# Side-chain changes in a minibinder against a bacterial acylphosphatase

A leucine, the second of an adjacent pair, sits in a surface loop of the target, a bacterial acylphosphatase. Nearby lie a glycine-rich loop and several charged side chains. A helical minibinder of 91 residues is modelled against this site. The structures and all effects on binding are computed predictions, plausible estimates rather than measurements.

Target sequence: MKTGMHCVIYGRVQGVGFRQSTQKKAQALGVGGWVRNCENGSVELVAAGEQVAVQALVDWLEQGPLLAEVTQLEINPLTHFESFETFKVMAD

Starting binder: MTAREAMEEVLRAHARAQEEFARYQDAGLSRRELKRRQEALKAGLRRIVDPIFAQFTDEELEELADEFIGAHMGVKVHWIDDFKEERRRGR

Predicted complex (target, then binder):
């Protein structure tokens, strides 16, 4: 079953390798989408793929990489989402 | 040591610690054990990085932070800010 999620991660989440680690995790899970840094200090992403794989990525976001301090995670299921072949890190 | 050499060494140390942490995250550890390993890795990383940062004045550390940003390696800006604050407090 395919699903799409839009997530916004708050906390000490920029400058800690969050985007790169998210890409690596998504690639290992076979999840497509993208991740970017927002001007307000948060990290934003879209994840699409098999439901179990997308949920595993979202569960990982609660912790993030070694140096991240995640304080809040917004998760919004997407009713319409495009198909992604890869998971991209968006440039600042 | 130059600012670029310091930046490269800090990035290498972080990459190694992050790789080990990722392995722990995949190892099926309890939340308590994962947290314990995380804190140990962070402490070990500080033991490598803090002596490197100690070689620089606050002004030089700001230039190092700018180097990280300019090279799209913003990962270390928070570390520099934290180190400067800790040094100001005498830690």
């Amino acid at each position: 079953m395919k699903t799409g999620m839009h997530c916004v991660i708050y906390g000490r989440v920029q400058g800690v390798g969050f985007r790169q680690s998210t890409q690596k995790k998504a690639q290992a899970l076979g999840v497509g989408g993208w991740v970017r840094n927002c001007e307000n200090g948060s990290v934003e992403l879209v994840a699409a793929g098999e439901q179990v794989a997308v949920q595993a990525l979202v569960d990982w976001l609660e912790q993030g990489p070694l140096l991240a301090e995640v304080t809040q995670l917004e998760i919004n299921p997407l009713t319409h989402f495009e198909s992604f072949e890869t998971f991209k890190v968006m440039a600042d | 040591m130059t600012a670029r050499e310091a930046m490269e060494e800090v990035l290498r140390a972080h990459a190694r610690a992050q790789e080990e942490f990722a392995r722990y995250q995949d190892a099926g550890l309890s939340r308590r054990e994962l947290k314990r390993r995380q804190e140990a890795l962070k402490a070990g990383l500080r033991r490598i990085v803090d002596p490197i940062f100690a070689q620089f004045t606050d002004e030089e550390l700001e230039e190092l932070a700018d180097e990280f940003i300019g090279a799209h390696m913003g990962v270390k800006v928070h570390w520099i800010d934290d180190f400067k604050e800790e040094r100001r407090r005498g830690r």

In the starting model, binder residues His14, Leu45 and Trp79 surround that leucine, target Leu67, while the binder's Phe21, Leu41 and Lys42 meet target Leu66. Binder Gln18, Gln25 and Gln38 hydrogen-bond to the backbone of the same loop. Each variant is made from, and compared with, the best binder so far, called the parent sequence.

1. With Q18L and Q25A adopted, the binder is predicted to bind far more loosely. In the parent's first helix, Gln18 rests on target Pro65 and bonds to the backbone of target Leu66, while Gln25 bonds to target Trp60 and the Gly64 backbone. Neither new side chain can form hydrogen bonds, and the variant cannot be placed reliably on the target. Lost polar anchoring is a likely cause, though either mutation could be responsible.

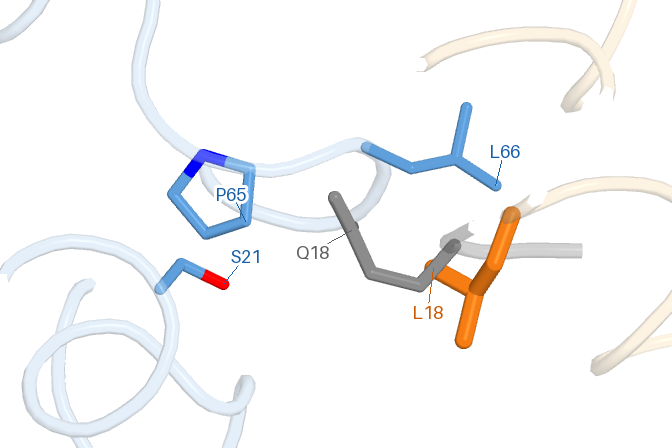
Q18L near target Ser21, Pro65 and Leu66, with the old side chain gray, the new one orange and target residues blue. These views use one predicted model apiece and draw its polar contacts as dashes; the discussion ignores those that don't recur across predictions.

2. Variant Q38Y with V75T behaves in the model as a severely compromised binder. In helix 2, tyrosine gives up the hydrogen bonds of Gln38 to target Gln63 and the Leu66 backbone, instead lying against both target leucines and bonding to the Ala68 backbone. In helix 4, Thr75 bonds to target Gln14. The new contacts apparently cannot offset what is disturbed, and the starting sequence remains the parent.

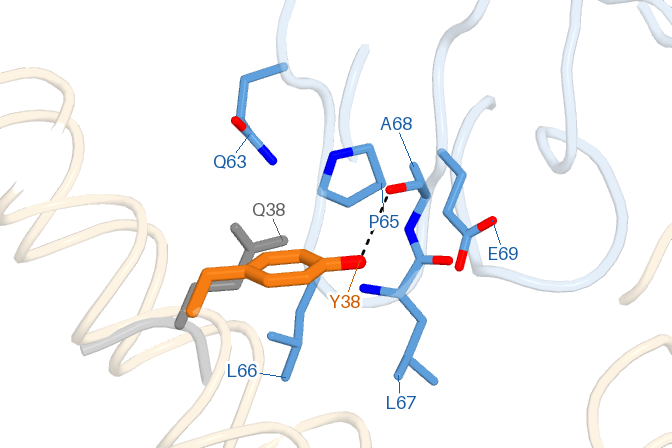
Q38Y beside target Gln63 and the stretch from Pro65 to Glu69.

3. For K76L, the prediction is an improvement on the parent sequence. Lys76, in helix 4, only grazes target Gly15, and leucine only grazes target Leu67. Nearby, however, binder Met73 settles on target Val16 and binder Gly74 forms a backbone hydrogen bond with target Gly15, although binder His78 and Asp82 lose target Arg12. A nonpolar side chain may seat this segment better against the glycine-rich loop. K76L is carried forward.

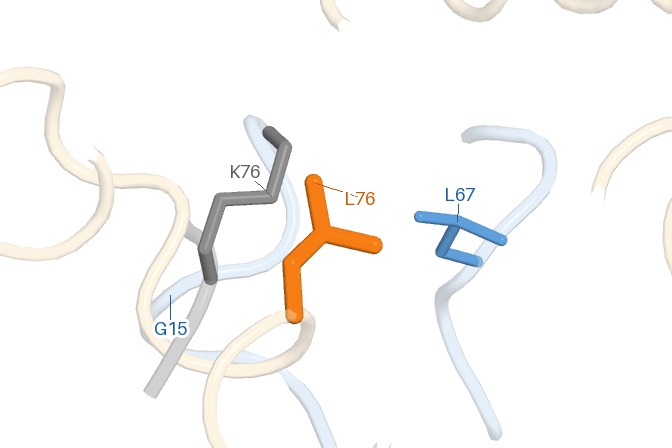
K76L with target Gly15 and Leu67.

4. Once Q18I and M73L are introduced, the binder is expected to hold the target much more loosely. Leu73, in a binder loop, contacts target Val16 as methionine does. Ile18, by contrast, loses both the contact with target Pro65 and the hydrogen bond to the Leu66 backbone. Suspicion falls on the loss of Gln18, although the pairing leaves this unproven.

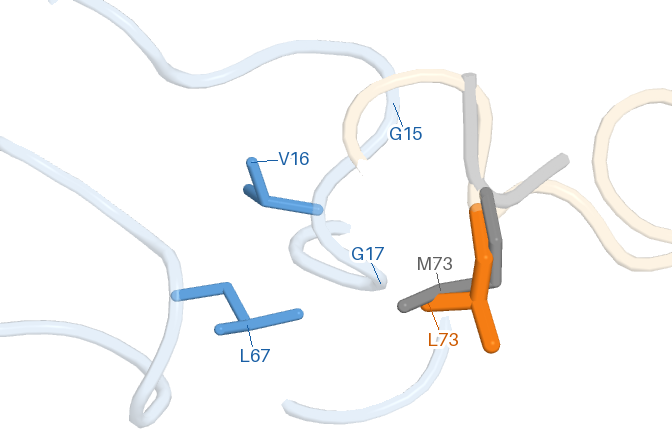
M73L near target Gly15, Val16, Gly17 and Leu67.

5. Variant F21I with V75M is modelled as a much weaker binder. The ring of Phe21, in helix 1, spans target Gln63, Pro65 and Leu66, whereas isoleucine reaches only Leu66. Binder Met75 keeps its backbone bond to target Gly15 and its contact with Val16, but exchanges packing against target Gly15 and Leu67 for Arg12. Either change could spoil the fit around the leucine loop.

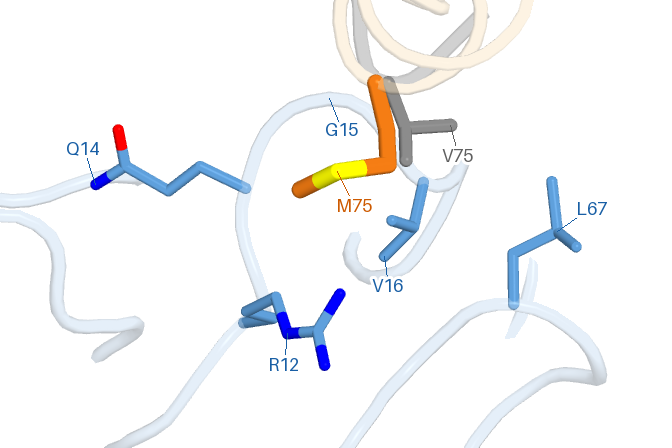
V75M among target Arg12, Gly15, Val16 and Leu67.

6. For F21L with K42R, the computed result is a large regression from the parent sequence. In helix 2, Arg42 keeps lysine's contacts with both target leucines and its salt bridge to target Glu69, and adds hydrogen bonds to the loop backbone. Binder Leu21, like isoleucine before it, loses target Gln63 and Pro65. The recurrence suggests that an aliphatic side chain cannot cover this surface as a broad, flat ring does.

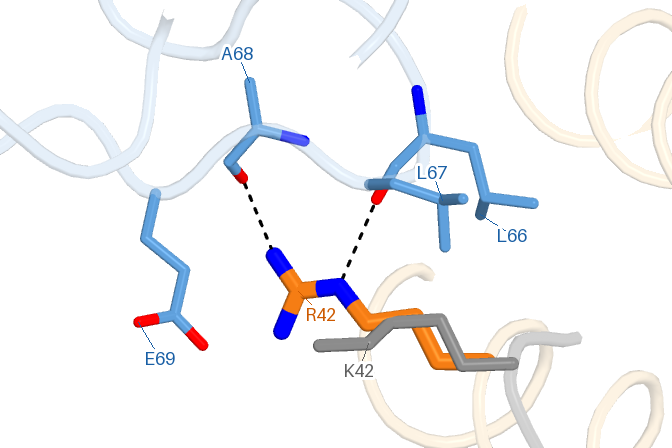
K42R alongside target Leu66, Leu67, Ala68 and Glu69.

7. With K42Y and V75S in place, predicted binding is looser. Binder Tyr42 retains target Leu67 but loses Leu66 and the Glu69 salt bridge. Binder Ser75 adds a hydrogen bond to the target Gly15 backbone, yet gives up valine's packing against target Gly15, Val16 and Leu67, and binder Gly74 loses its backbone bond. Both mutations sacrifice nonpolar contact, which may explain the decline.

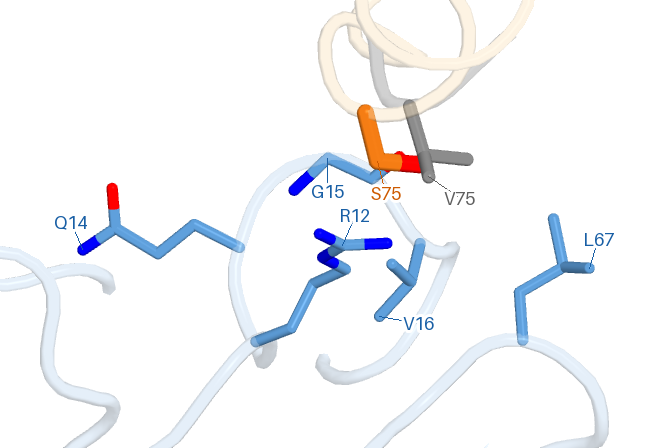
V75S with target Arg12, Gln14, Gly15, Val16 and Leu67.

8. Variant H14V is predicted to bind about as well as the parent sequence. His14, in helix 1, lies against target Leu67, which the shorter valine scarcely reaches. Binder Lys42 also loses contact with that leucine. These particular contacts therefore seem dispensable, but with no gain the mutation is not kept.

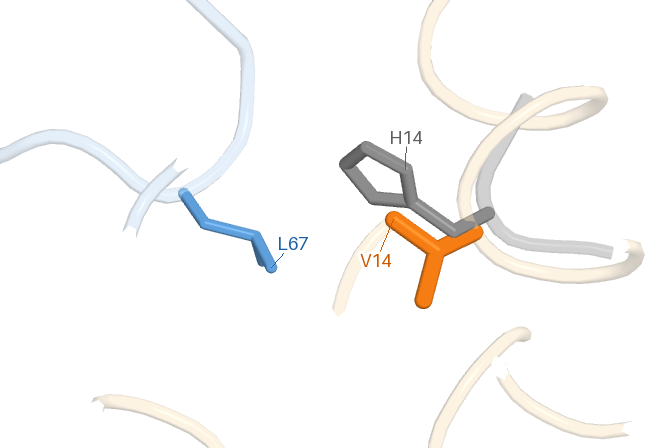
H14V next to target Leu67.

9. For E39A with V75T, the model shows essentially no change. Alanine removes a negative charge in helix 2 that lies close to target Glu69. Binder Thr75, branched like valine, preserves valine's contacts and adds a hydrogen bond to target Arg12. Its tolerance here hints that Q38Y is the damaging mutation in variant 2, although the parents differ.

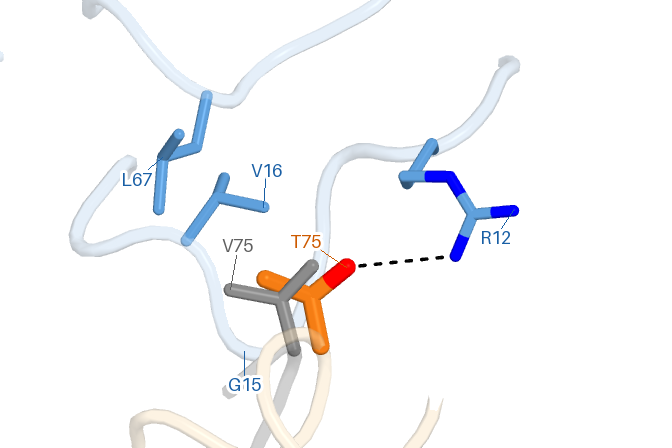
V75T near target Arg12, Gly15, Val16 and Leu67.

10. Once K35R is introduced, the binder is expected to bind as before. Lys35, in helix 2, forms a salt bridge with target Glu69, whereas arginine merely brushes target Gln63. The bridge appears to be worth little, as is common for ion pairs that compete with water.

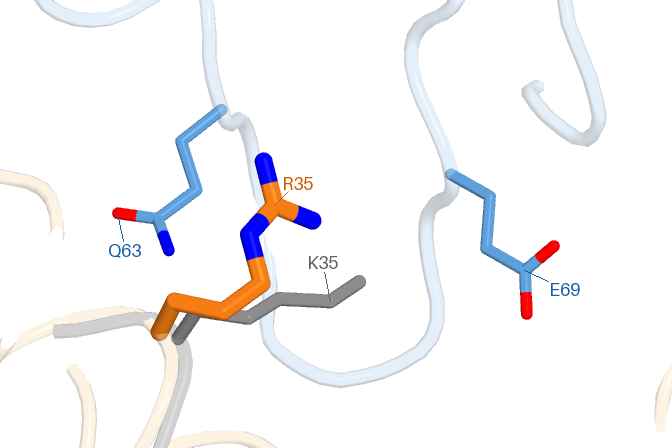
K35R with target Gln63 and Glu69.

11. Variant E39W with H72G is computed to be roughly equivalent to the parent sequence. Binder Trp39 removes the like charge near target Glu69 but finds no lasting partner. In the binder loop, glycine gives up the faint contacts of His72 with target Arg19 and Asp92. Both positions seem peripheral, since bulk is added at one and removed at the other with little net effect.

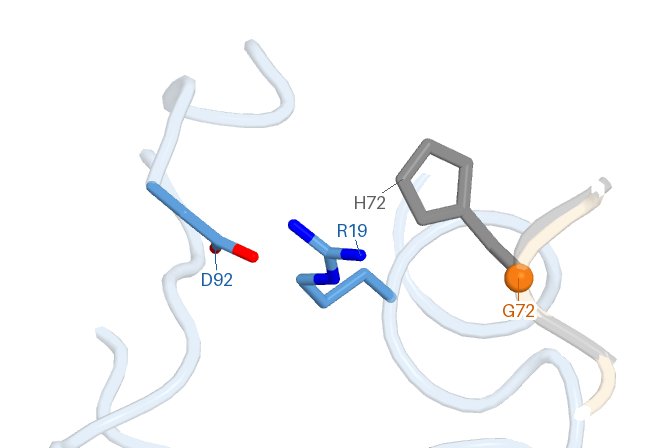
H72G near target Arg19 and Asp92.

12. For P51A with H72R, the prediction is no appreciable change from the parent sequence. Position 51, in helix 2, makes no persistent target contact with either side chain. Binder Arg72 forms a salt bridge with target Asp92 but also approaches the positive target Arg19, so attraction and repulsion may cancel.

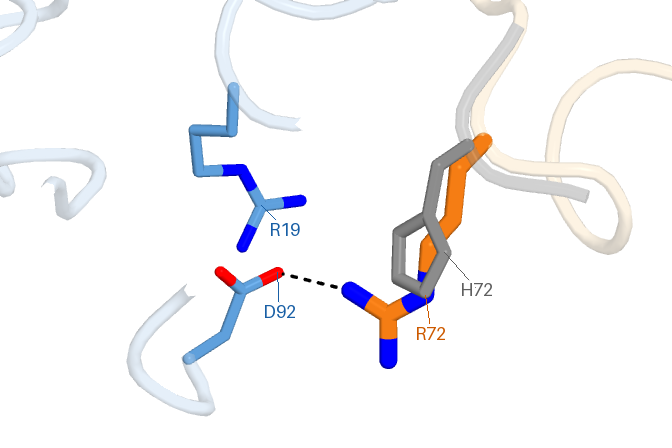
H72R with target Arg19 and Asp92.

13. With Q38E in place, modelled binding stays about the same. Glutamate keeps the hydrogen bond to target Gln63 but, lacking glutamine's amide donor, loses those to the backbone of target Leu66 and Ala68. Binder Leu34 also loses target Gln63, and binder Lys42 its salt bridge. Comparison with Q38Y suggests that size or the Gln63 bond matters more here than the backbone bonds.

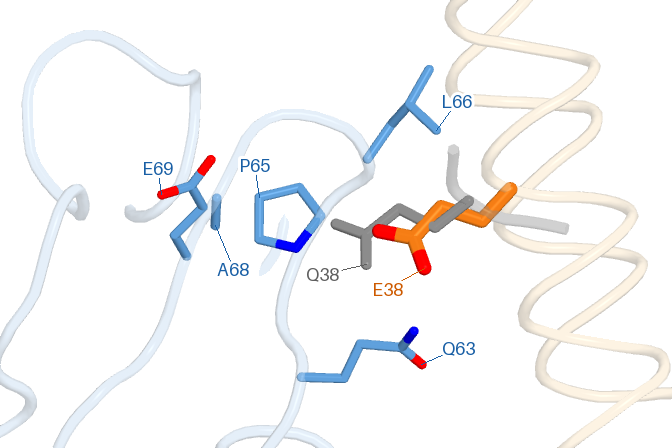
Q38E beside target Gln63, Leu66, Ala68 and Glu69.

14. Variant H72E behaves in the model much like the parent sequence. Glutamate mirrors arginine at this loop position, pairing with target Arg19 while sitting near the like-charged target Asp92. Neither charge brings a benefit, consistent with a mixed patch that contributes little. The parent still carries only K76L.

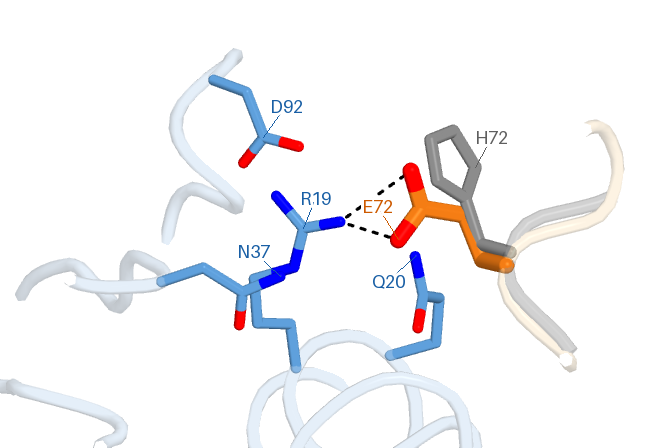
H72E among target Arg19, Gln20, Asn37 and Asp92.

15. For K35F with L76F, the computed result is an improvement on the parent sequence. Binder Phe35 loses the salt bridge to target Glu69 and makes no stable contact. Binder Phe76 packs against target Leu67, which leucine only grazes, and binder Leu45 gains contact with that residue as Val75 loses it. Better burial of target Leu67 is a plausible explanation, but neither mutation is tested alone. Both are carried forward.

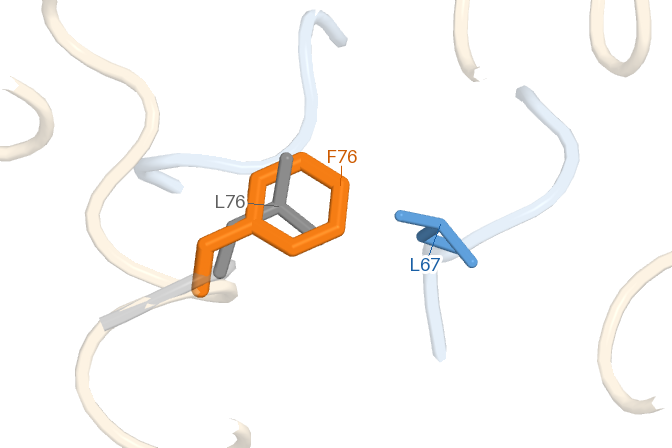
L76F next to target Leu67.

16. Once Q18A and D26W are introduced, the binder is predicted to bind more loosely. In helix 1, Trp26 trades a salt bridge with target Lys25 for packing against target Lys25, Ala28 and Leu29. Binder Ala18 loses target Pro65 and the hydrogen bond to the Leu66 backbone. The loss of Gln18 is again a likely cause, though tryptophan's own effect is unknown.

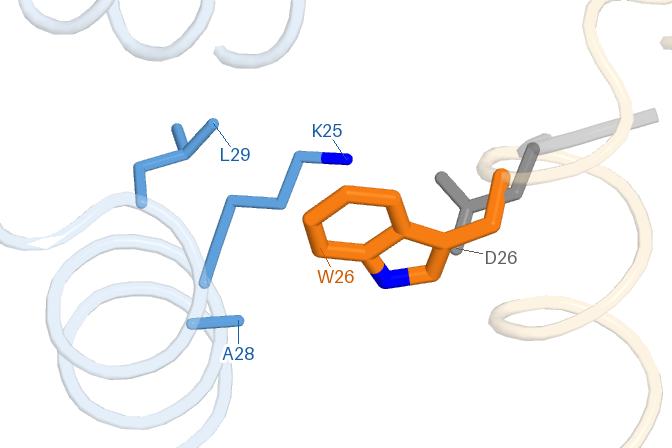
D26W with target Lys25, Ala28 and Leu29.

17. Variant K42Q is modelled as a weaker binder. Gln42, in helix 2, keeps lysine's contacts with target Leu66 and Leu67 and even adds a hydrogen bond to the Leu66 backbone, so the contacts do not explain the result. Positive charge near target Glu69 may matter, although Lys42 forms no salt bridge in this parent. The mutation is not kept.

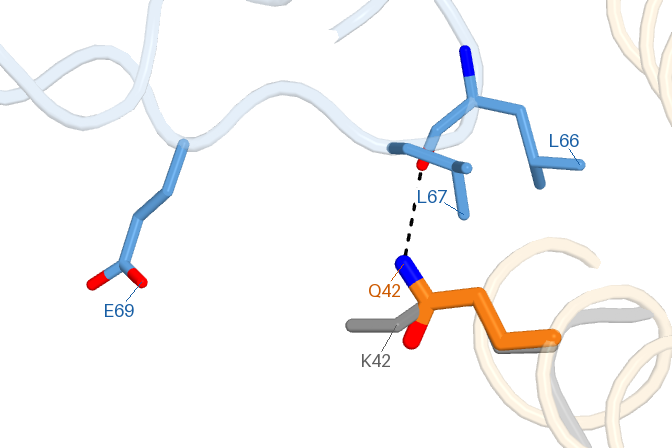
K42Q beside target Leu66, Leu67 and Glu69.

The best design overall is variant 15. It differs from the start by K35F and K76F, the latter reached by way of leucine. It is predicted to bind far better than the starting design, and its interface is modelled with confidence.

Final binder: MTAREAMEEVLRAHARAQEEFARYQDAGLSRRELFRRQEALKAGLRRIVDPIFAQFTDEELEELADEFIGAHMGVFVHWIDDFKEERRRGR

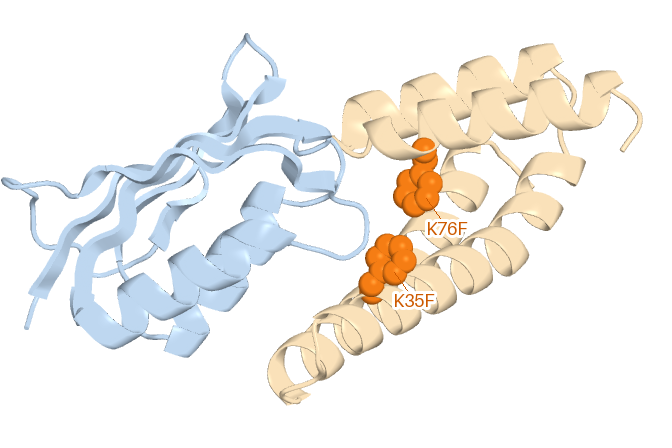
The final complex, with the target pale blue, the binder pale orange and the side chains that differ from the start as orange spheres.

The predictions favor a binder that encloses target Pro65, Leu66 and Leu67 while hydrogen-bonding to that loop's backbone. On the binder, this means an aromatic ring at 21, glutamine at 18 and probably 25, glutamine or glutamate at 38, and lysine at 42. Position 76 favors a nonpolar side chain, with phenylalanine in the best design joining Leu41, Leu45 and Trp79 around the target leucines. A compact, branched valine or threonine suits position 75, where the binder backbone pairs with target Gly15. Many of these preferences are inferred from paired mutations, and binder positions 41, 45 and 79 are untested.

The predictions disfavor variants that make binder Gln18 nonpolar, replace Phe21 with an aliphatic residue, put tyrosine at 38 or remove the charge at 42. They show little return from adjusting charge at binder positions 39 and 72, and they favor preserving the close fit around the two target leucines over adding contacts at the rim.